Antibody variants against the molybdopterin synthase sulfur carrier subunit

The target is the molybdopterin synthase sulfur carrier subunit from Gammaproteobacteria.

Target sequence: MITVLFFAQTRELVGTDQVQVESRFTTVDALREHLAAQEGKWSLALEAGKLLAAVNQAIVPLDTKLNDGDEVAFFPPVTGG

Starting antibody Fv, with its heavy chain (HC) and light chain (LC) each numbered sequentially: VH: QVQLQESGPGLVKPSETLSLTCTVSGFSITYEYWQWVRQAPGKGLEWLGVILVPAEPHYNTPFTSRLTISVDTSKNQFSLKLSSVTAADTAVYYCARSTYDGIAHWGQGTLVTVSS VL: EIVLTQSPDFQSVTPKEKVTITCRASQSVGSYLHWYQQKPDQSPKLLIKHASTLESGIPSRFSGSGSGTDFTLTINSLEAEDAATYYCQQTYDLPVTFGQGTKLEIK

Co-folded model of the target and the binder:
Amino acid sequence: MITVLFFAQTRELVGTDQVQVESRFTTVDALREHLAAQEGKWSLALEAGKLLAAVNQAIVPLDTKLNDGDEVAFFPPVTGG
Amino acid sequence: QVQLQESGPGLVKPSETLSLTCTVSGFSITYEYWQWVRQAPGKGLEWLGVILVPAEPHYNTPFTSRLTISVDTSKNQFSLKLSSVTAADTAVYYCARSTYDGIAHWGQGTLVTVSS
Amino acid sequence: EIVLTQSPDFQSVTPKEKVTITCRASQSVGSYLHWYQQKPDQSPKLLIKHASTLESGIPSRFSGSGSGTDFTLTINSLEAEDAATYYCQQTYDLPVTFGQGTKLEIK
């Protein structure tokens, strides 16, 4: 299982602060795409060009590989530009 | 319900280090942006810097050599240290949560006076 | 660094009048400009985010407009409780910057 956490405006858009997902995604970006396919504001919240990710409290690129038990956080950048 | 509270000494001598702590309640400090803003008496707002827990902080240019922002996740607190202070550093200091959406959550502010 | 210049610095106004405050950025900030109200001895209070979005709990007499470099905060039908200092803030680029402030007083 992977724990996915949402912060700041990302949390507000998706309407939850966390979800649990099965450990079947090879990268953070694959996980992001899976979650972004949901209805509502999920695709807006998880748009790749406006999203930062952390794995186990380290900020990482979206092509980072995932392992079972990882904690993945999604959040917006500090500035808009 | 998010609450922020600044704490620390209200009086600091010139050339010494100003040290403040912001205690966050009702909200975890991890994976959020936390910032310090100050306001000299009768003056405007001045942004000091921001930290994304657990990443490295980013400081406003005039403060890069004197300012340290740090975190204590076990106490849900983040802190400010400003070294080599002068009378120009006398201000009300605010801690706040930050995003590119502006600042919805501010501490109540604490006055720090730099005087001999 | 992006400089925000507010106008006017000070305005004395009568209740029920319309008030406008401008904020000009030294370079484009898109819509990443926010407005705050600050009363004496209080923390700033977010009024408008992203140039024109009213923050929850803020009276509808407050509105914001603009994009790029020129922004306006409008108070339609001023109330006595609106006497305060108002600041614009940009979050387009680091460092985050504020305008110098506009003080509104009631006649």
């Amino acid at each position: 299982m992977i724990t996915v956490l949402f912060f700041a405006q990302t949390r507000e858009l998706v309407g939850t602060d966390q979800v649990q997902v099965e450990s079947r995604f090879t990268t953070v970006d694959a996980l992001r795409e899976h979650l972004a396919a949901q209805e509502g504001k999920w695709s807006l919240a998880l748009e790749a060009g406006k999203l930062l990710a952390a794995v186990n409290q380290a900020i990482v690129p979206l092509d980072t590989k995932l392992n079972d038990g990882d904690e993945v956080a999604f959040f917006p950048p500090v500035t808009g530009g | 319900q998010v609450q922020l509270q600044e704490s620390g000494p209200g009086l600091v001598k010139p050339s010494e280090t100003l040290s403040l702590t912001c205690t966050v309640s009702g909200f975890s400090i991890t994976y959020e942006y936390w910032q310090w803003v100050r306001q000299a008496p009768g003056k405007g707002l001045e942004w000091l810097g921001v930290i994304l827990v657990p990443a490295e902080p980013h400081y406003n240019t005039p403060f890069t050599s004197r300012l340290t922002i740090s975190v204590d996740t076990s106490k849900n607190q983040f802190s400010l240290k400003l070294s080599s202070v002068t009378a120009a550093d006398t201000a009300v200091y605010y801690c706040a949560r930050s995003t590119y959406d502006g600042i919805a959550h501010w501490g109540q502010g604490t006055l720090v006076t730099v005087s001999s | 660094e992006i400089v925000l210049t507010q106008s006017p610095d000070f305005q004395s106004v009568t209740p029920k009048e319309k008030v406008t405050i401008t904020c000009r950025a030294s370079q484009s900030v898109g819509s990443y400009l926010h407005w705050y109200q600050q009363k004496p001895d209080q923390s700033p209070k977010l009024l408008i985010k992203h140039a024109s979005t009213l923050e929850s709990g803020i009276p509808s007499r407050f509105s914001g407009s603009g994009s790029g470099t020129d922004f306006t905060l409008t108070i339609n039908s001023l109330e006595a409780e609106d006497a305060a200092t108002y600041y614009c803030q940009q979050t387009y680029d680091l460092p985050v910057t504020f305008g110098q402030g506009t003080k509104l007083e009631i006649k």

All structures and binding outcomes described here are computed predictions, not measurements.

Q: What does HC R97P/Y100H do to the starting design? Both positions are in CDR-H3, where R97 lies near the like charge of target R11, and Y100 hydrogen bonds to target Q9 and rests against Q9, P76, P77 and T79.

A: The variant comes out behind in the prediction, so the starting design remains the reference, the best design so far. No reliable pose emerges. Proline may distort the base of the loop, or histidine may suit this surface poorly, but the two effects cannot be separated.

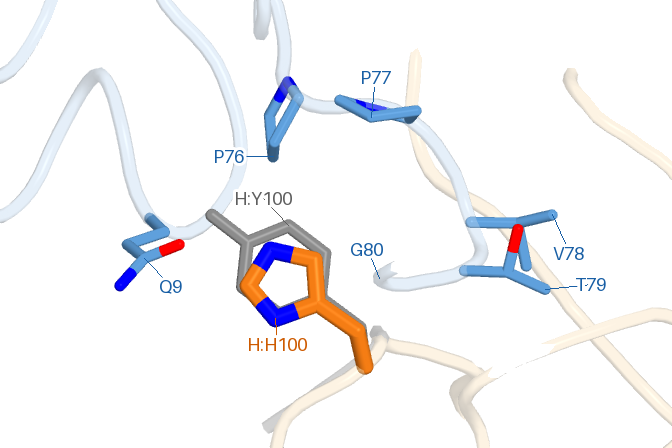
HC Y100H near target Q9 and P76 to G80, with the old side chain in gray, the new one in orange and target residues in blue. Dashes in these pictures mark polar contacts in a single prediction; some don't hold up in repeat predictions, and the text doesn't count them.

Q: How does HC Y33L fare? This CDR-H1 tyrosine lies against target P77 and V78 and hydrogen bonds to the backbone of P76 and V78.

A: The mutation is predicted to be deleterious and is not kept. Its placement on the target is uncertain, but leucine has neither a ring nor a hydroxyl, so it probably gives up both packing and hydrogen bonding.

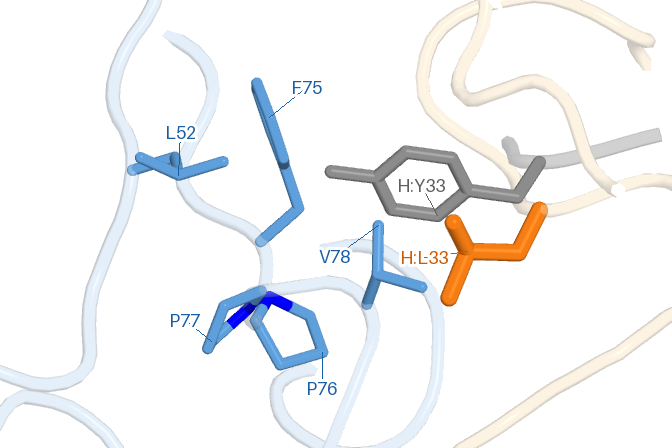
HC Y33L with target L52 and F75 to V78.

Q: What happens with HC Y31F/E56G? In CDR-H1, Y31 contacts target F7, A54, Q57, A73 and F75 and hydrogen bonds to the Q57 backbone. HC E56, in CDR-H2, has no consistent target contact.

A: This variant comes out far ahead in the prediction and becomes the reference. HC F31 occupies a different site, against target F7, R11 and D17, with a backbone-to-backbone hydrogen bond to A8, while HC G56 makes no lasting contact.

The surrounding interface shifts too. HC Y33 gains contact with target A8, and HC L52 with target F7. HC F27 leaves target R11, HC P54 leaves target Q57, and HC E32 loses its hydrogen bond to target A8 and sits near the like charge of target E12. Removing the hydroxyl may favor the new seating, and glycine may let CDR-H2 adjust, but neither mutation can be credited alone.

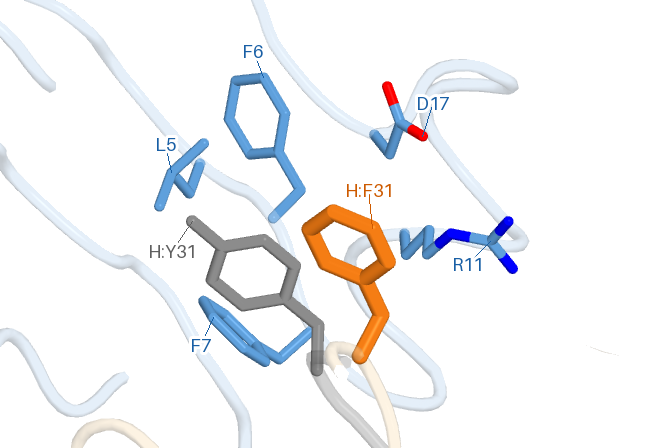
HC Y31F, with the old binder laid onto the new pose, beside target F7, R11 and D17.

Q: How does HC F31W with LC Y32L compare? HC F31 sits against target F7, R11 and D17, and LC Y32, in CDR-L1, covers target G80.

A: The pair is predicted to be strongly deleterious, and the reference stands. There is no dependable pose to inspect. Tryptophan may be too bulky for its site, and leucine may cover a glycine less well than a flat ring does.

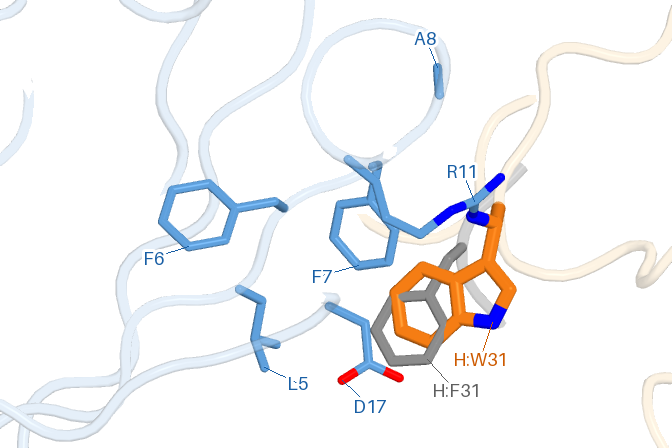
HC F31W with target F7, A8, R11 and D17.

Q: What about HC Y100V with LC Y92F? In the reference, HC Y100 hydrogen bonds to target Q9 and contacts Q9, P76, V78, T79 and G80. LC Y92, in CDR-L3, rests on target G81, and their backbones share a hydrogen bond.

A: The combination is predicted to be beneficial, and both mutations carry forward into the reference. HC V100 keeps only the contact with target T79. LC F92 retains the interactions with target G81 and adds G80. A smaller residue in CDR-H3 may let the target's C-terminal tail settle more closely against the light chain.

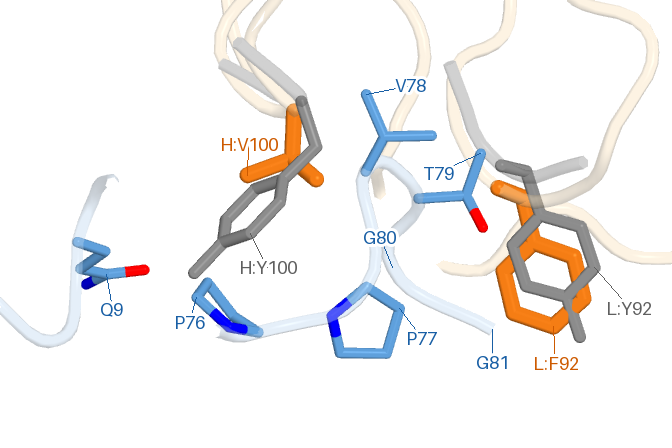
HC Y100V and LC Y92F with target Q9 and P76 to G81.

Q: What does the reversion HC V100Y do by itself? The valine contacts only target T79.

A: It comes out behind in the prediction, so valine stays. The tyrosine regains its hydrogen bond to target Q9 and touches V78, T79 and G80, but LC F92 loses target G80. This isolates a contribution from valine, and suggests that the ring's extra contacts come at the expense of the tail's fit against CDR-L3.

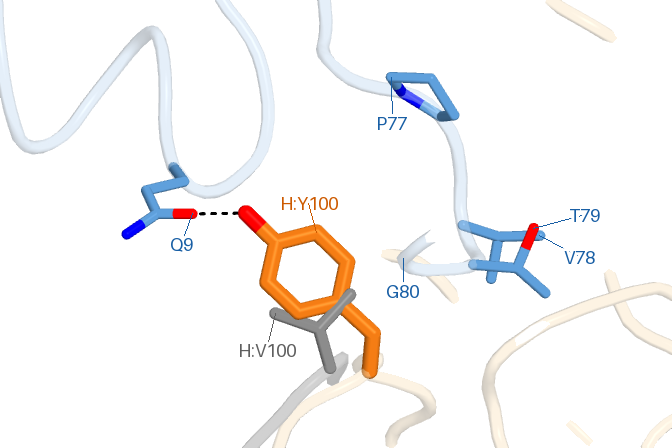
HC V100Y with target Q9 and P77 to G80.

Q: How does HC Y33I fare? The tyrosine now contacts target A8, P77 and V78 and hydrogen bonds to the P76 backbone.

A: The prediction puts this variant far behind the reference, without a trustworthy pose. As with leucine, the likely explanation is that an aliphatic side chain replaces neither the ring's broad face nor its hydrogen-bonding hydroxyl.

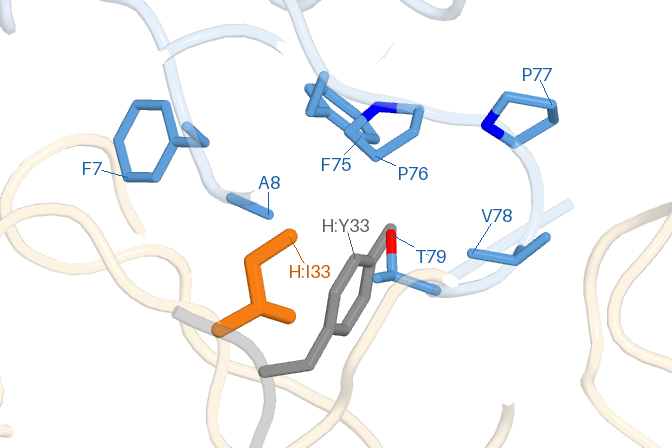
HC Y33I with target A8, P76, P77 and V78.

Q: What follows from HC L52V/V100I? In CDR-H2, L52 lies against target F7 and F75, while HC V100 meets target T79.

A: Together they are predicted to be strongly deleterious, and neither is kept. The pose is unresolved. Valine may be too short to reach both target rings, or isoleucine may crowd the tail.

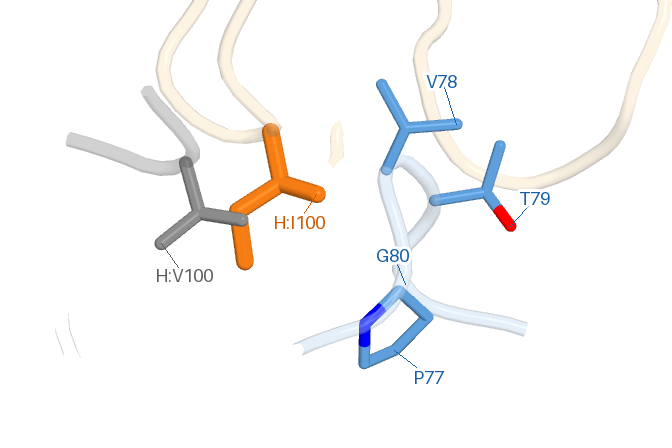
HC V100I with target P77 to G80.

Q: What is the effect of HC T30R? This CDR-H1 threonine only grazes target F7.

A: Arginine comes out ahead in the prediction and joins the reference. It makes glancing contacts with target L5, F7 and E71. A positive charge near that glutamate may help, but no salt bridge is seen, and such light contacts do not fully explain the gain.

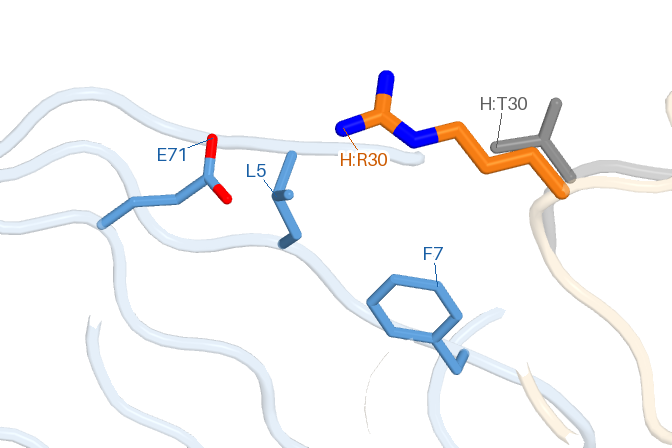
HC T30R with target L5, F7 and E71.

Q: What if both starting tyrosines return, as HC F31Y/V100Y? HC F31 touches target F7, R11 and D17 and shares a backbone hydrogen bond with A8. HC V100 touches target T79.

A: The variant falls behind the reference in the prediction. HC Y31 keeps the same interactions, and HC Y100 spreads over target Q9, V78, T79 and G80. Since HC V100Y alone is unfavorable, it may account for the loss, leaving the effect of HC F31Y open.

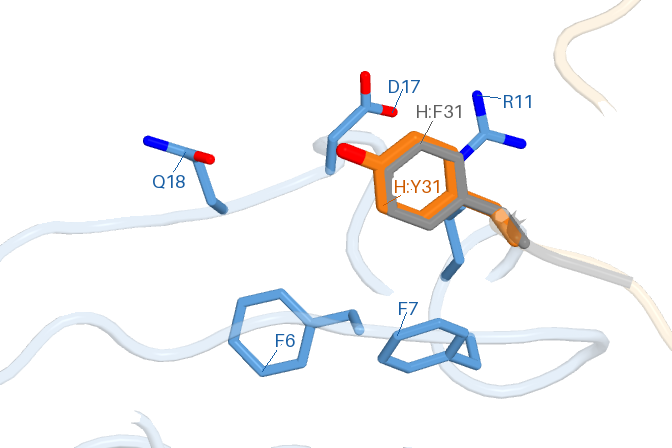
HC F31Y with target F7, R11 and D17.

Q: How does HC P54Y compare? This CDR-H2 proline now sits on the target's strand residues F7, A73 and F75.

A: It is predicted to be strongly deleterious, so proline stays. Tyrosine keeps target F7 and reaches Q57 but loses A73 and F75, while HC E32 gains contact with target A8. The large ring probably cannot lie as snugly on this hydrophobic patch.

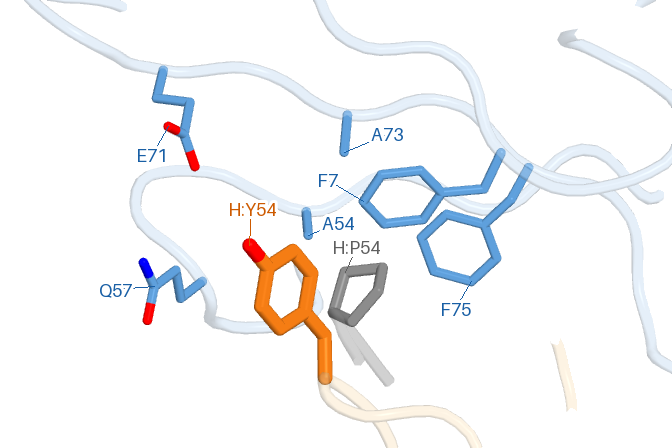
HC P54Y with target F7, Q57, A73 and F75.

Q: What does LC F92W do? The phenylalanine covers target G80 and G81, and its backbone hydrogen bonds to T79 and G81.

A: The mutation is predicted to be roughly neutral, and the reference is unchanged. Tryptophan covers both glycines and keeps the bond to target G81, though not the one to T79. Either flat ring seems to serve here.

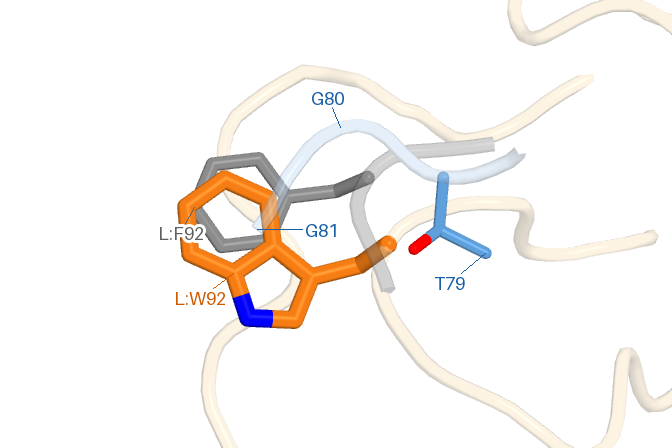
LC F92W with target T79, G80 and G81.

Q: What about HC V100N with LC T91Y? HC V100 rests on target T79, and LC T91, in CDR-L3, shares a backbone hydrogen bond with target G80.

A: The pair comes out behind in the prediction and is dropped. HC N100 only brushes target Q9 and V78, LC Y91 keeps the backbone bond, and HC R97 gains a salt bridge with target E12. Losing the packing against target T79 is a plausible cause, though the larger LC residue may also contribute.

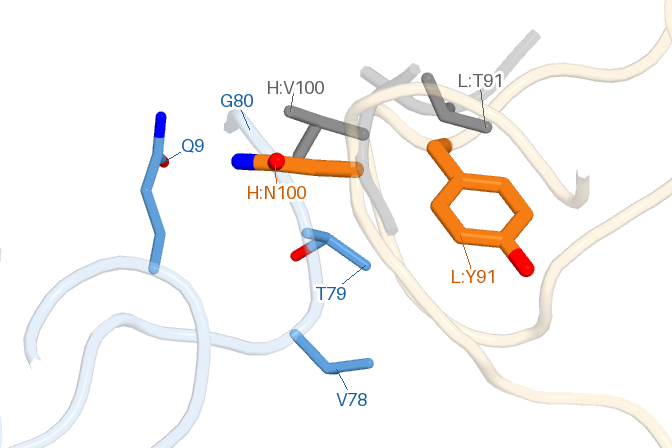
HC V100N and LC T91Y with target Q9 and V78 to G80.

Q: What happens when HC P54W replaces the proline lying on target F7, A73 and F75?

A: The prediction places it far behind the reference. Tryptophan touches target L5, F7, A54, N56, Q57, E71 and A73 but loses F75, and HC E32 again meets target A8. The broader, partly polar contact apparently does not make up for proline's close fit.

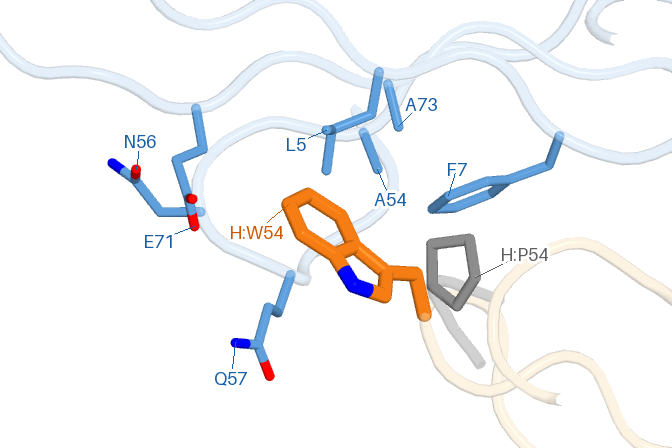
HC P54W with target L5, F7, A54, N56, Q57, E71 and A73.

Q: How does HC Y33F/L52N fare? HC Y33 contacts target A8, P77 and V78 and bonds to the P76 backbone, while HC L52 spans target F7 and F75.

A: This variant is predicted to be strongly deleterious and is set aside, with no reliable pose. Phenylalanine lacks the hydroxyl for the hydrogen bond, and asparagine brings a polar amide to two aromatic rings. Either could be responsible.

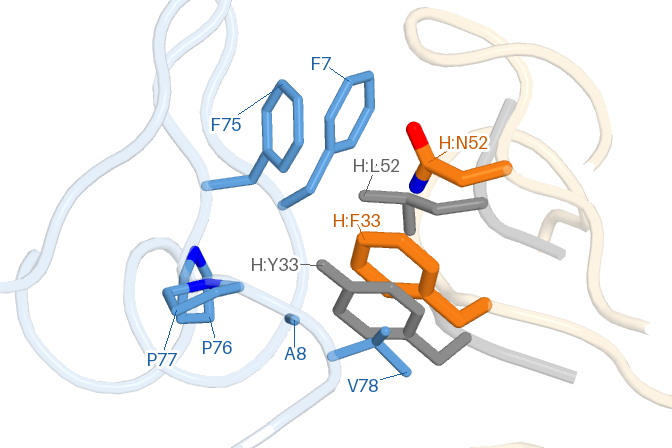
HC Y33F/L52N with target F7, A8 and F75 to V78.

Q: What does HC P54L do where proline meets target F7, A73 and F75?

A: Leucine comes out far behind in the prediction and is not kept. It contacts target F7, A54, Q57 and F75, but HC L52 loses target F7 and HC A55 loses target F75. HC F27 and R97 approach target R11, and HC R97 forms a salt bridge with target E12. These shifts suggest that proline's compact, rigid ring helps seat the whole loop.

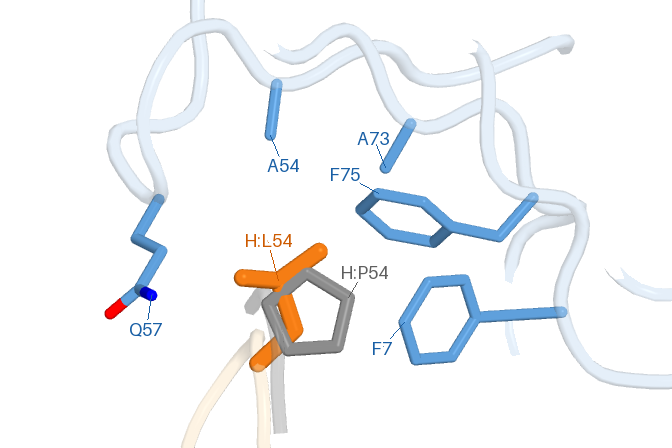
HC P54L with target F7, A54, Q57, A73 and F75.

Q: What is the effect of HC L52R? The leucine lies against target F7 and F75.

A: Arginine is predicted to be strongly deleterious, and the reference holds. No clear pose emerges, but a long, charged side chain probably suits this hydrophobic patch poorly.

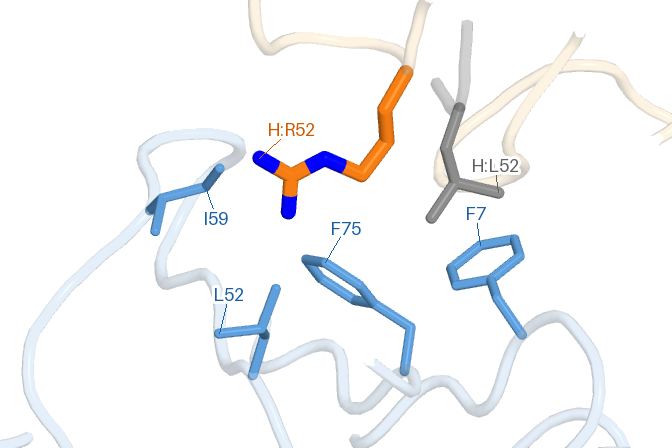
HC L52R with target F7, L52, I59 and F75.

Q: How does HC F31M compare? The phenylalanine contacts target F7, R11 and D17, with a backbone hydrogen bond to A8.

A: It lands far behind the reference in the prediction. Methionine keeps all those partners, and HC E32 gains a salt bridge with target R11, so the contacts do not explain the result. The shape and rigidity of the phenyl ring may matter.

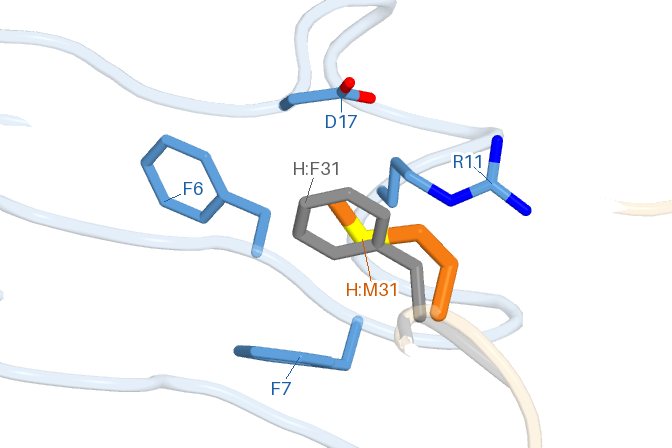
HC F31M with target F6, F7, R11 and D17.

The best design overall carries HC T30R/Y31F/E56G/Y100V and LC Y92F, and it comes out far ahead of the start in the prediction, with a confidently modelled interface.

Final sequence: VH: QVQLQESGPGLVKPSETLSLTCTVSGFSIRFEYWQWVRQAPGKGLEWLGVILVPAGPHYNTPFTSRLTISVDTSKNQFSLKLSSVTAADTAVYYCARSTVDGIAHWGQGTLVTVSS VL: EIVLTQSPDFQSVTPKEKVTITCRASQSVGSYLHWYQQKPDQSPKLLIKHASTLESGIPSRFSGSGSGTDFTLTINSLEAEDAATYYCQQTFDLPVTFGQGTKLEIK

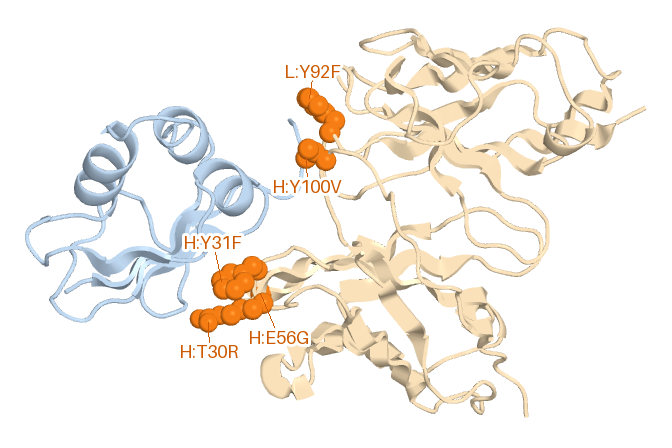
The final complex, with the target in pale blue, the binder in pale orange and the side chains that differ from the start as orange spheres.

The predictions favor a close hydrophobic fit on the target's strands, with HC L52, P54 and A55 together covering target F7, I59, A73 and F75. In CDR-H1 they favor phenylalanine at HC 31, against target F7, R11 and D17, and tyrosine at HC 33, which rests on target A8, P77 and V78 and bonds to the P76 backbone. At the edge, arginine is preferred to threonine at HC 30.

Along the target's tail, the predictions favor a small, nonpolar valine at HC 100 beside target T79. LC Y32 and L94 cover the tail, LC T91 and F92 hold it through backbone hydrogen bonds, and either phenylalanine or tryptophan serves at LC 92.

They disfavor aliphatic residues at HC 33, methionine at HC 31, arginine at HC 52, larger side chains at HC 54 and tyrosine at HC 100. On this target, touching more residues does not by itself improve predicted binding.